# Mutating a minibinder against a Bacillaceae DUF370 domain-containing protein

Target sequence: MFIHIGDDHVIQSKDVVAIIDHSLMTSSSIIEEMIFNQRKNRRVVETEEDHVKAIVITNDYIYFSPLSVFTLKKRANMKTTLNKLEDFSEESGG

Starting minibinder, 90 residues: MSEERKKIIERLLEVISIGEKKLEKRGFEIQFFAEDPEELVKKLAKLKKLIKKPPGPPESAFKNLSDDARDLVKYYFEAIIKLVEELEKQ

Folding the sequences together gives this model.
Amino acid sequence: MFIHIGDDHVIQSKDVVAIIDHSLMTSSSIIEEMIFNQRKNRRVVETEEDHVKAIVITNDYIYFSPLSVFTLKKRANMKTTLNKLEDFSEESGG
Amino acid sequence: MSEERKKIIERLLEVISIGEKKLEKRGFEIQFFAEDPEELVKKLAKLKKLIKKPPGPPESAFKNLSDDARDLVKYYFEAIIKLVEELEKQ
């Protein structure tokens, strides 16, 4: 399944590792350093920073998206990992 | 799947759940996506390689901001990475 992440970019939902709020980039040295390093490796697909709401981390690239984490979750039509993995807990809760 | 591996995965899922809730209360969203626990581990192993953990002093400077989102995010990713490393030893 493909997910439109804005600015005419399309990704496969199976490639998505995480979607994080862009505001965490300025609030976390771990995220800042990750982005800095991936920019040096040309693995960051950027858009205008004034319009970025989310950072989409995939297997190969990091995408800046003008869409919020909430909007991207809805477009993926995917339950979060926790919702799917709660069924795993119910199976093991004998 | 071995009993030890299953226990570590359950701890990983618990850390993710707790961290998502704590970050959401502070106005931050982080979502991980996988269809099953083993796919999640593989994806988080890739994330671990993207995140180069610094060797110390900068994170200690955040201790004065004890309830700061920066500390919470840092400890969240460090806990995830530690559990992924345990799974890689299996």

The binder's strand, residues 29 to 33, pairs with the target's strand through backbone hydrogen bonds at Val17, Ile19 and Asp21. The binder's first helix lies against target Leu82, Leu85 and Phe88, while its second and fourth helices reach the helical stretch from target Ser27 to Gln38. All structures and binding outcomes here come from computation, not measurement.

Each round mutates the parent sequence, the best design so far.

## Round 1: Gln31Tyr, Phe32Tyr, Ala34Ser, Pro54Tyr

Putting tyrosine in place of Gln31, Phe32 and Pro54, and serine in place of Ala34, greatly decreases predicted affinity. In the parent, Gln31 pairs with target Ile19, and Phe32 rests on target Ala18. A hydroxyl may suit that nonpolar spot poorly, but the variant cannot be placed reliably, so the cause stays open.

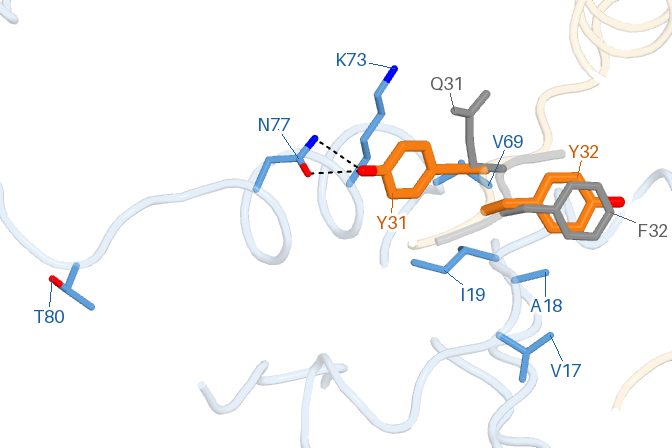
Tyrosines in place of Gln31 and Phe32 near target Ala18 and Ile19, with old side chains gray, new ones orange and target residues blue. Throughout, dashed lines are the polar contacts of just the one model drawn; the text counts only contacts that most of the models share.

## Round 2: Leu40Ile, Leu47Tyr, Leu50Arg

With isoleucine in place of Leu40, tyrosine in place of Leu47 and arginine in place of Leu50, the binder is expected to bind far more loosely. These second-helix leucines cover target Thr81, Ile57 and Met34, respectively. No dependable complex emerges; added bulk and charge may disrupt that packing.

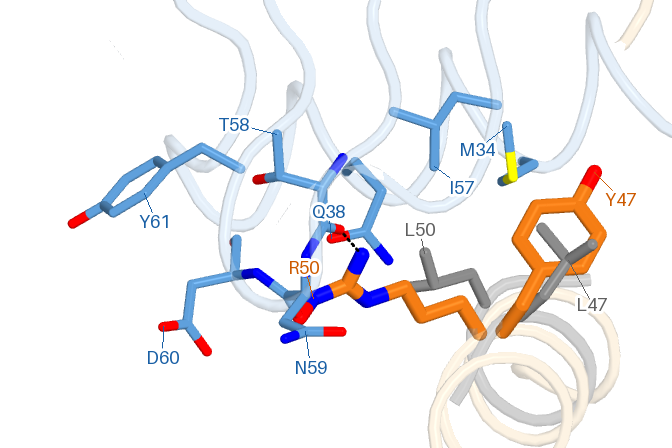
Arginine and tyrosine in place of Leu50 and Leu47, near target Met34 and Ile57.

## Round 3: Phe28His, Glu29Lys, Gln31Glu, Ile51Lys

Histidine in place of Phe28, lysine in place of Glu29 and Ile51, and glutamate in place of Gln31: predicted to be strongly unfavorable. The parent's loops set Phe28 against target Leu24 and Ile51 against target Ile30 and Met34. Polar replacements plausibly weaken both hydrophobic patches, though the new binding geometry is uncertain.

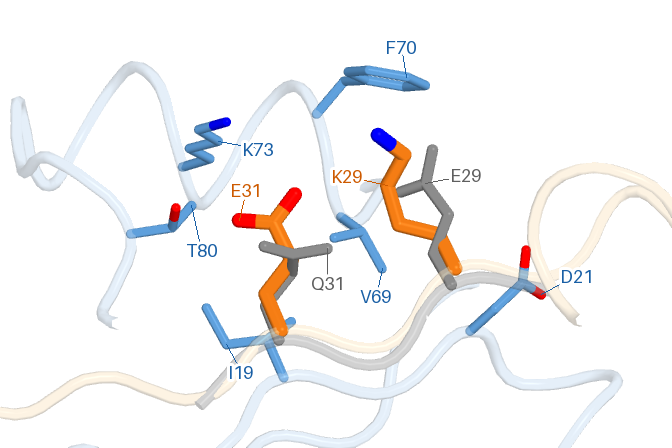
Lysine and glutamate in place of Glu29 and Gln31, near target Asp21 and Lys73.

## Round 4: Glu29Ser

Serine in place of Glu29 increases predicted affinity. Either strand residue bonds through its backbone to target Asp21 and touches target Val69, while binder Gln31 now loses target Lys73. The contacts do not explain the gain, although removing negative charge near Asp21 may help. Ser29 enters the parent sequence.

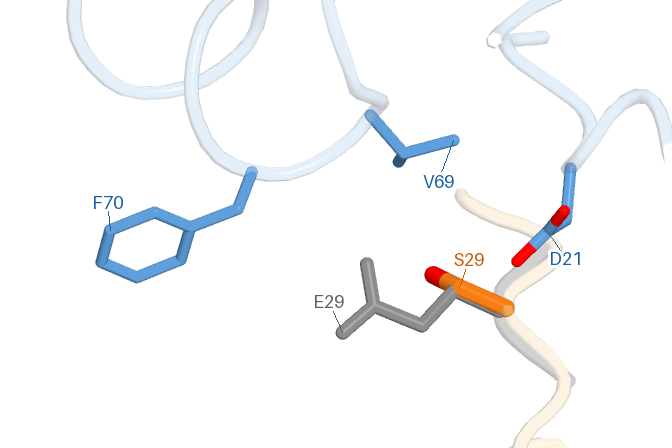
Serine in place of Glu29, near target Asp21 and Val69.

## Round 5: Glu10Ser, Phe32Asp, Ser66Lys, Val73Ile

With serine in place of Glu10, aspartate in place of Phe32, lysine in place of Ser66 and isoleucine in place of Val73, binding is predicted to be much looser. Beforehand, Glu10 hydrogen-bonds to target Ser92, Val73 meets target Leu24, and Ser66 has no lasting partner. The variant's placement is unreliable, but burying aspartate against target Ala18 is a plausible cost.

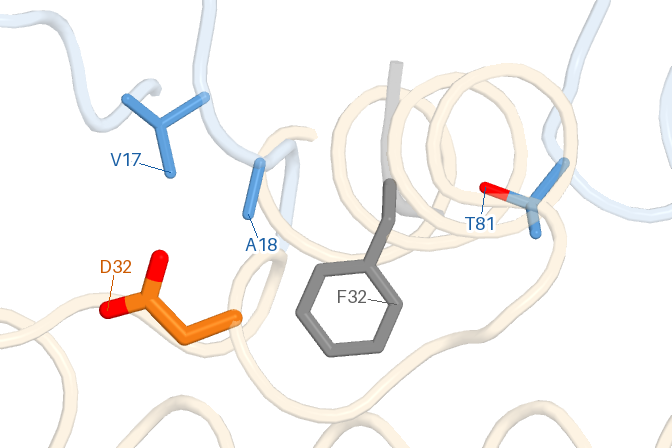
Aspartate in place of Phe32, overlaid on the parent's pose near target Ala18 and Thr81.

## Round 6: Ile51Val, Lys52Pro, Phe77Val

Valine in place of Ile51 and Phe77, and proline in place of Lys52: favorable in the prediction. Lys52 only grazed target Asn37, whereas proline settles against target Glu33 and Met34 and may stiffen the loop. Both valines retain target Ile30, though position 77 loses target Ile31. All three carry forward, their separate effects unknown.

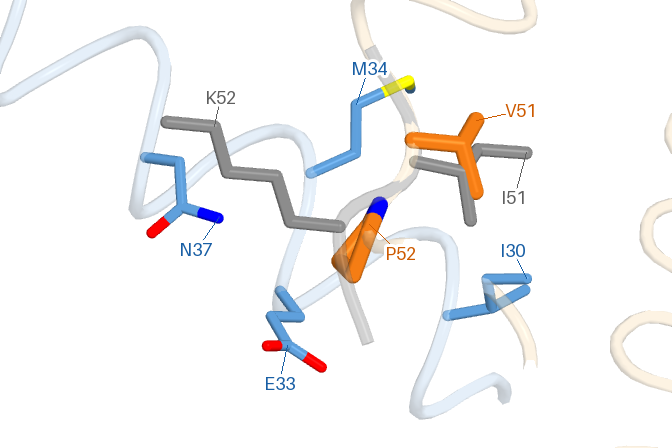
Proline and valine in place of Lys52 and Ile51, near target Ile30, Glu33 and Met34.

## Round 7: Ser17Ala, Glu24Tyr, Ser29Pro

Alanine in place of Ser17, tyrosine in place of Glu24 and proline in place of Ser29 together decrease predicted affinity. On the first helix, Ala17 gains target Leu85, while position 24 remains unengaged. Proline keeps only one of two hydrogen bonds to target Asp21, and its constrained backbone may fit the strand poorly.

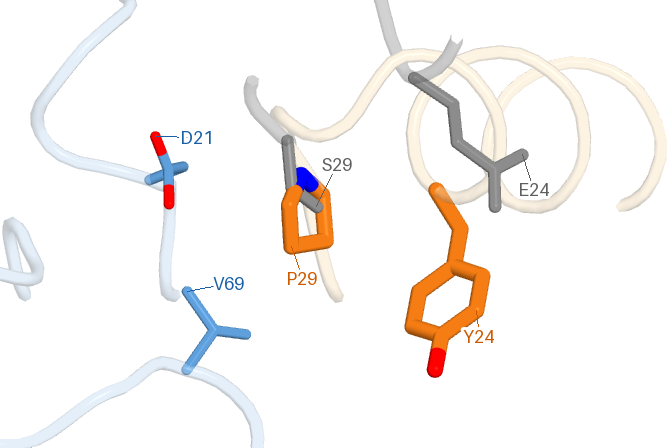
Proline and tyrosine in place of Ser29 and Glu24, with target Asp21 and Val69.

## Round 8: Arg70Asn

With asparagine in place of Arg70, the binder is predicted to bind more tightly. Arginine on the fourth helix merely brushed target Ser27. Asparagine makes a backbone hydrogen bond there and further bonds to target Ser29. Its short amide appears to suit this polar spot, outweighing the loss of both Val51 and Val77 contacts with target Ile30. Asn70 is kept.

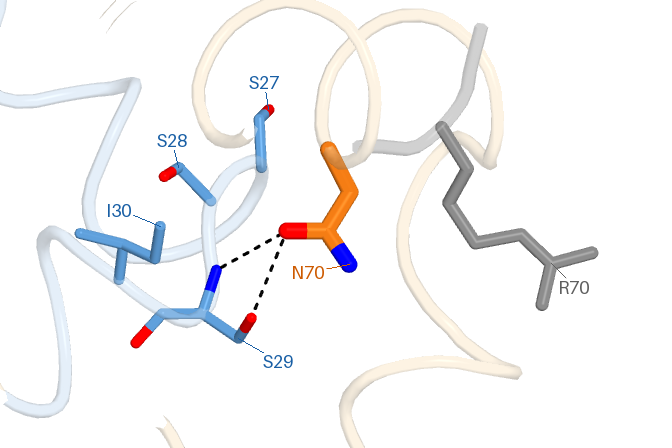
Asparagine in place of Arg70 near target Ser27 and Ser29, with the old binder overlaid on the new pose.

## Round 9: Gln31Glu

Glutamate in place of Gln31: computed to be unfavorable. Strand pairing with target Ile19 persists and a salt bridge to target Lys73 appears, while binder Leu50 loses target Gln38. Perhaps the bridge does not repay the cost of stripping water from the carboxylate.

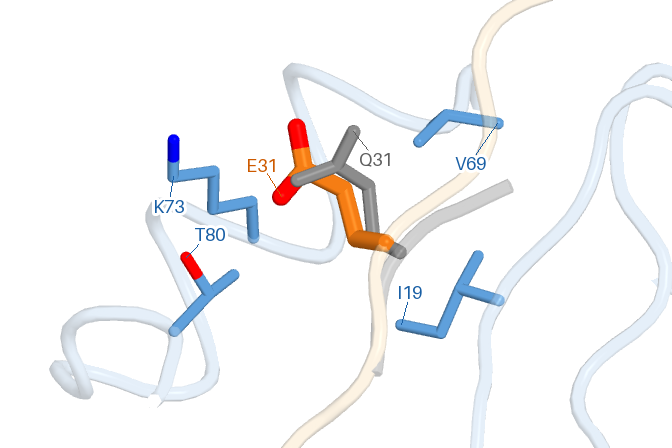
Glutamate in place of Gln31, near target Ile19 and Lys73.

## Round 10: Leu13Met, Gln31Tyr, Ala34Thr, Leu50Ile

Methionine in place of Leu13, tyrosine in place of Gln31, threonine in place of Ala34 and isoleucine in place of Leu50 sharply decrease modelled affinity. Tyr31 gains a hydrogen bond to target Asn77, and Ile50 keeps leucine's partners. However, the binder shifts, position 34 loses its bond to target Thr81, and the first helix gives up contacts with target Leu85 and Phe88. Those losses probably dominate.

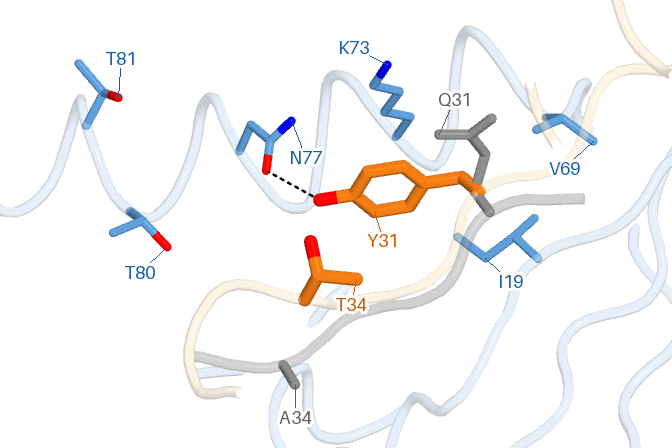
Tyrosine and threonine in place of Gln31 and Ala34, near target Asn77 and Thr81.

## Round 11: Ser29Glu, Leu65Ala, Asn70Arg

With glutamate in place of Ser29, alanine in place of Leu65 and arginine in place of Asn70, binding is expected to be far weaker. Two individually helpful mutations are undone. Glu29 forms a salt bridge with target Lys73, but position 70 loses its hydrogen bonds to target Ser27 and Ser29. Loop position 65 has no steady partner either way.

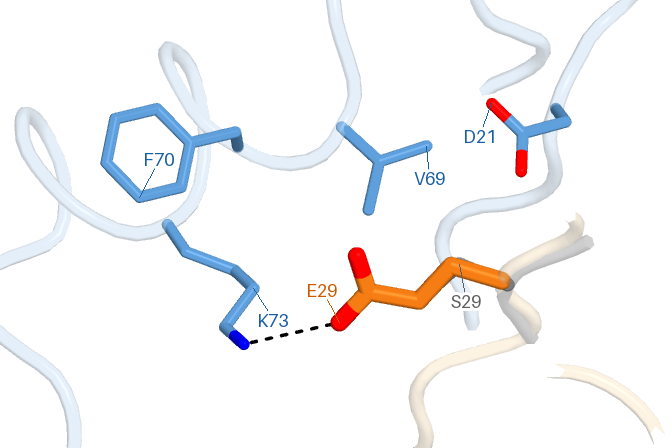
Glutamate in place of Ser29, near target Asp21 and Lys73.

## Round 12: Ser17Ala, Glu24Lys, Ala69Val, Val77Phe

Alanine in place of Ser17, lysine in place of Glu24, valine in place of Ala69 and phenylalanine in place of Val77: predicted to be favorable. On the fourth helix, Val69 sits more fully against target Ser27 and Phe77 regains target Ile30. Ala17 only skims target Leu82 and Lys24 stays unengaged, so fuller fourth-helix packing is the likelier explanation. All four join the parent sequence.

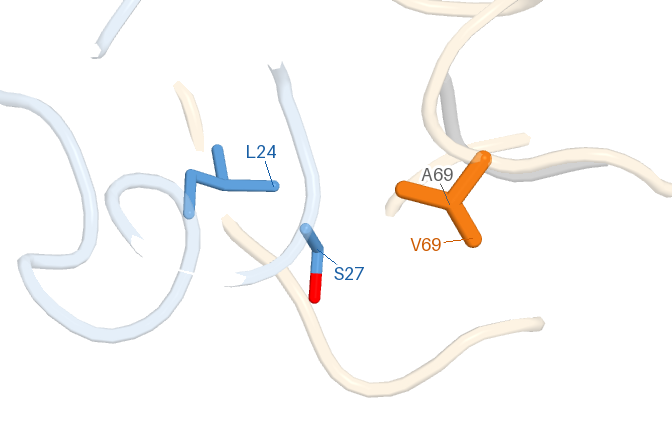
Valine in place of Ala69, near target Leu24 and Ser27.

## Round 13: Glu14Arg, Ser29Val, Gln31Ile, Pro52Lys

Arginine in place of Glu14, valine in place of Ser29, isoleucine in place of Gln31 and lysine in place of Pro52 leave predicted affinity about the same. Ile31 adds target Lys73 and Thr80, and Arg14 grazes target Leu85. Val29 drops one bond to target Asp21, and Lys52 gives up target Glu33 and Met34. Gains and losses may cancel; the parent stays.

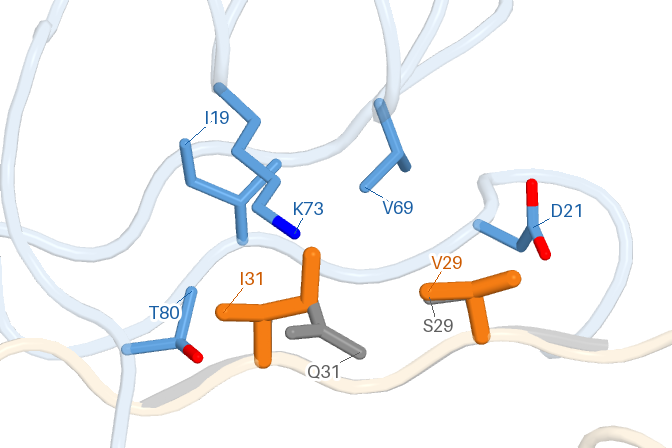
Isoleucine and valine in place of Gln31 and Ser29, near target Val69, Lys73 and Thr80.

## Round 14: Leu13Gln, Glu20Leu, Ile30Phe, Asn70Ser

With glutamine in place of Leu13, leucine in place of Glu20, phenylalanine in place of Ile30 and serine in place of Asn70, the binder is predicted to bind much more loosely. Phe30 retains target Ile20 and Leu24, and Ser70 still bonds to target Ser29. Suspicion falls on the first helix, where positions 6, 13 and 20 lose target Phe88, Leu85 and Leu82, respectively.

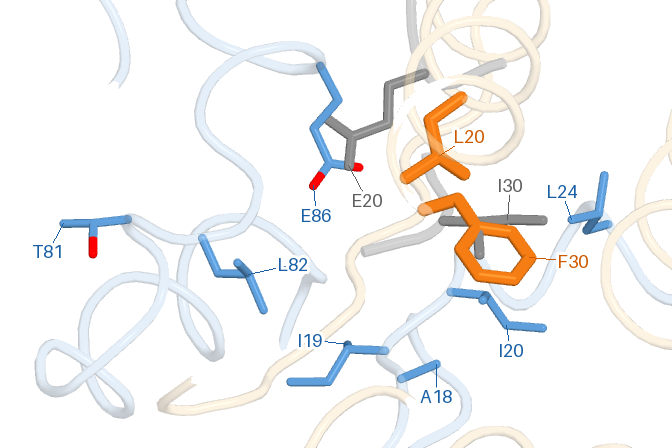
Phenylalanine and leucine in place of Ile30 and Glu20, with target Ile20, Leu24 and Leu82.

## Round 15: Lys6Arg, Phe28Val, Ile30Leu, Phe33Tyr

Arginine in place of Lys6, valine in place of Phe28, leucine in place of Ile30 and tyrosine in place of Phe33: unfavorable as modelled. Arg6 loses target Phe88 and Ser92, and the smaller Val28 keeps only target Leu24. Leu30 holds its partners, while Tyr33 trades target Lys73 for Lys79 and Thr80. Lost coverage at binder positions 6 and 28 may be responsible.

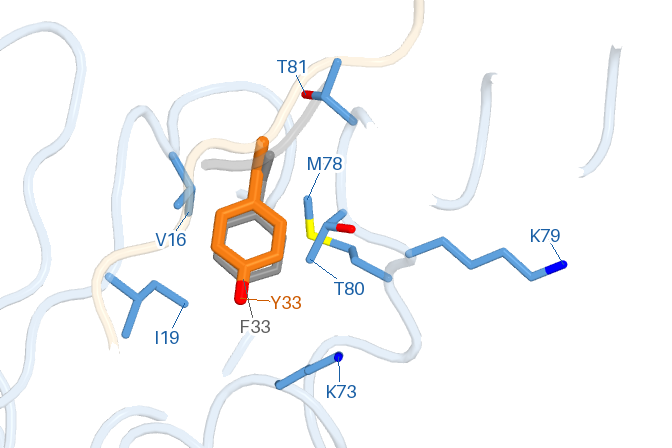
Tyrosine in place of Phe33, near target Val16, Ile19 and Met78.

## Round 16: Phe28Leu, Phe33Met, Ala34Ile, Phe77Pro

Leucine in place of Phe28, methionine in place of Phe33, isoleucine in place of Ala34 and proline in place of Phe77 greatly decrease predicted affinity. The binder shifts: Leu28 makes only glancing contacts and Met33 loses target Ile19 and Lys73, although Ile34 gains packing against target Thr81 and Lys84. Pro77 still meets target Ile30 but may distort the fourth helix.

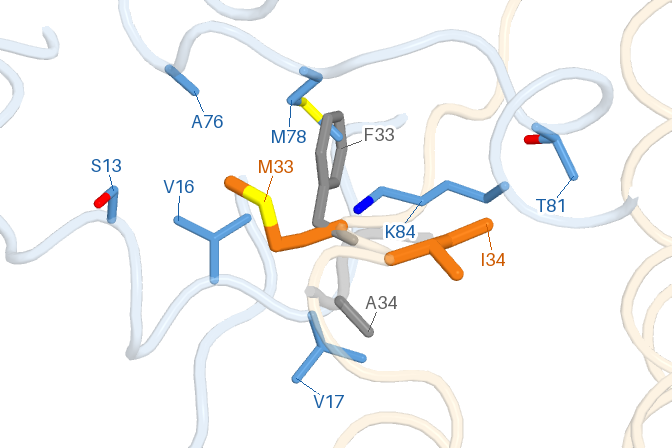
Methionine and isoleucine in place of Phe33 and Ala34, near target Val16, Met78 and Thr81.

## The resulting design

The best design comes from round 12 and is predicted to bind far better than the start. It carries Ala17, Lys24, Ser29, Val51, Pro52, Val69 and Asn70, with Phe77 restored.

Final sequence: MSEERKKIIERLLEVIAIGEKKLKKRGFSIQFFAEDPEELVKKLAKLKKLVPKPPGPPESAFKNLSDDVNDLVKYYFEAIIKLVEELEKQ

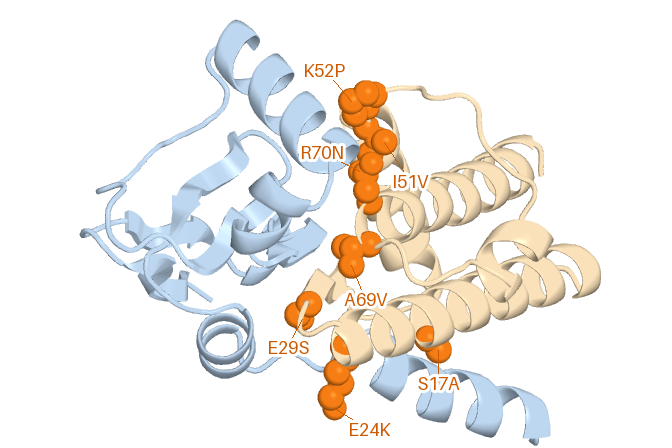
The final complex, target pale blue and binder pale orange, with side chains that differ from the start as orange spheres.

## What this target wants

The predictions favor a binder strand at 29 to 33 paired with the target's strand, with hydrophobic support from binder Phe28, Ile30, Phe32 and Phe33. On one flank, binder Lys6, Glu10, Leu13 and Glu20 cover the target's Leu82, Leu85 and Phe88 surface. On the other, nonpolar Leu50, Pro52 and Phe77 cover target Met34 and Ile30.

The clearest individual preferences in the binder are serine over glutamate at 29, glutamine over glutamate at 31, and short, hydrogen-bonding asparagine over arginine at 70. The predictions discourage acidic strand residues even when they reach target Lys73. Less certainly, because the mutations come in groups, they also disfavor proline in the strand, charge at positions 32, 50 and 51, smaller replacements for Phe28 or Phe33, and changes that pull the first helix off the target.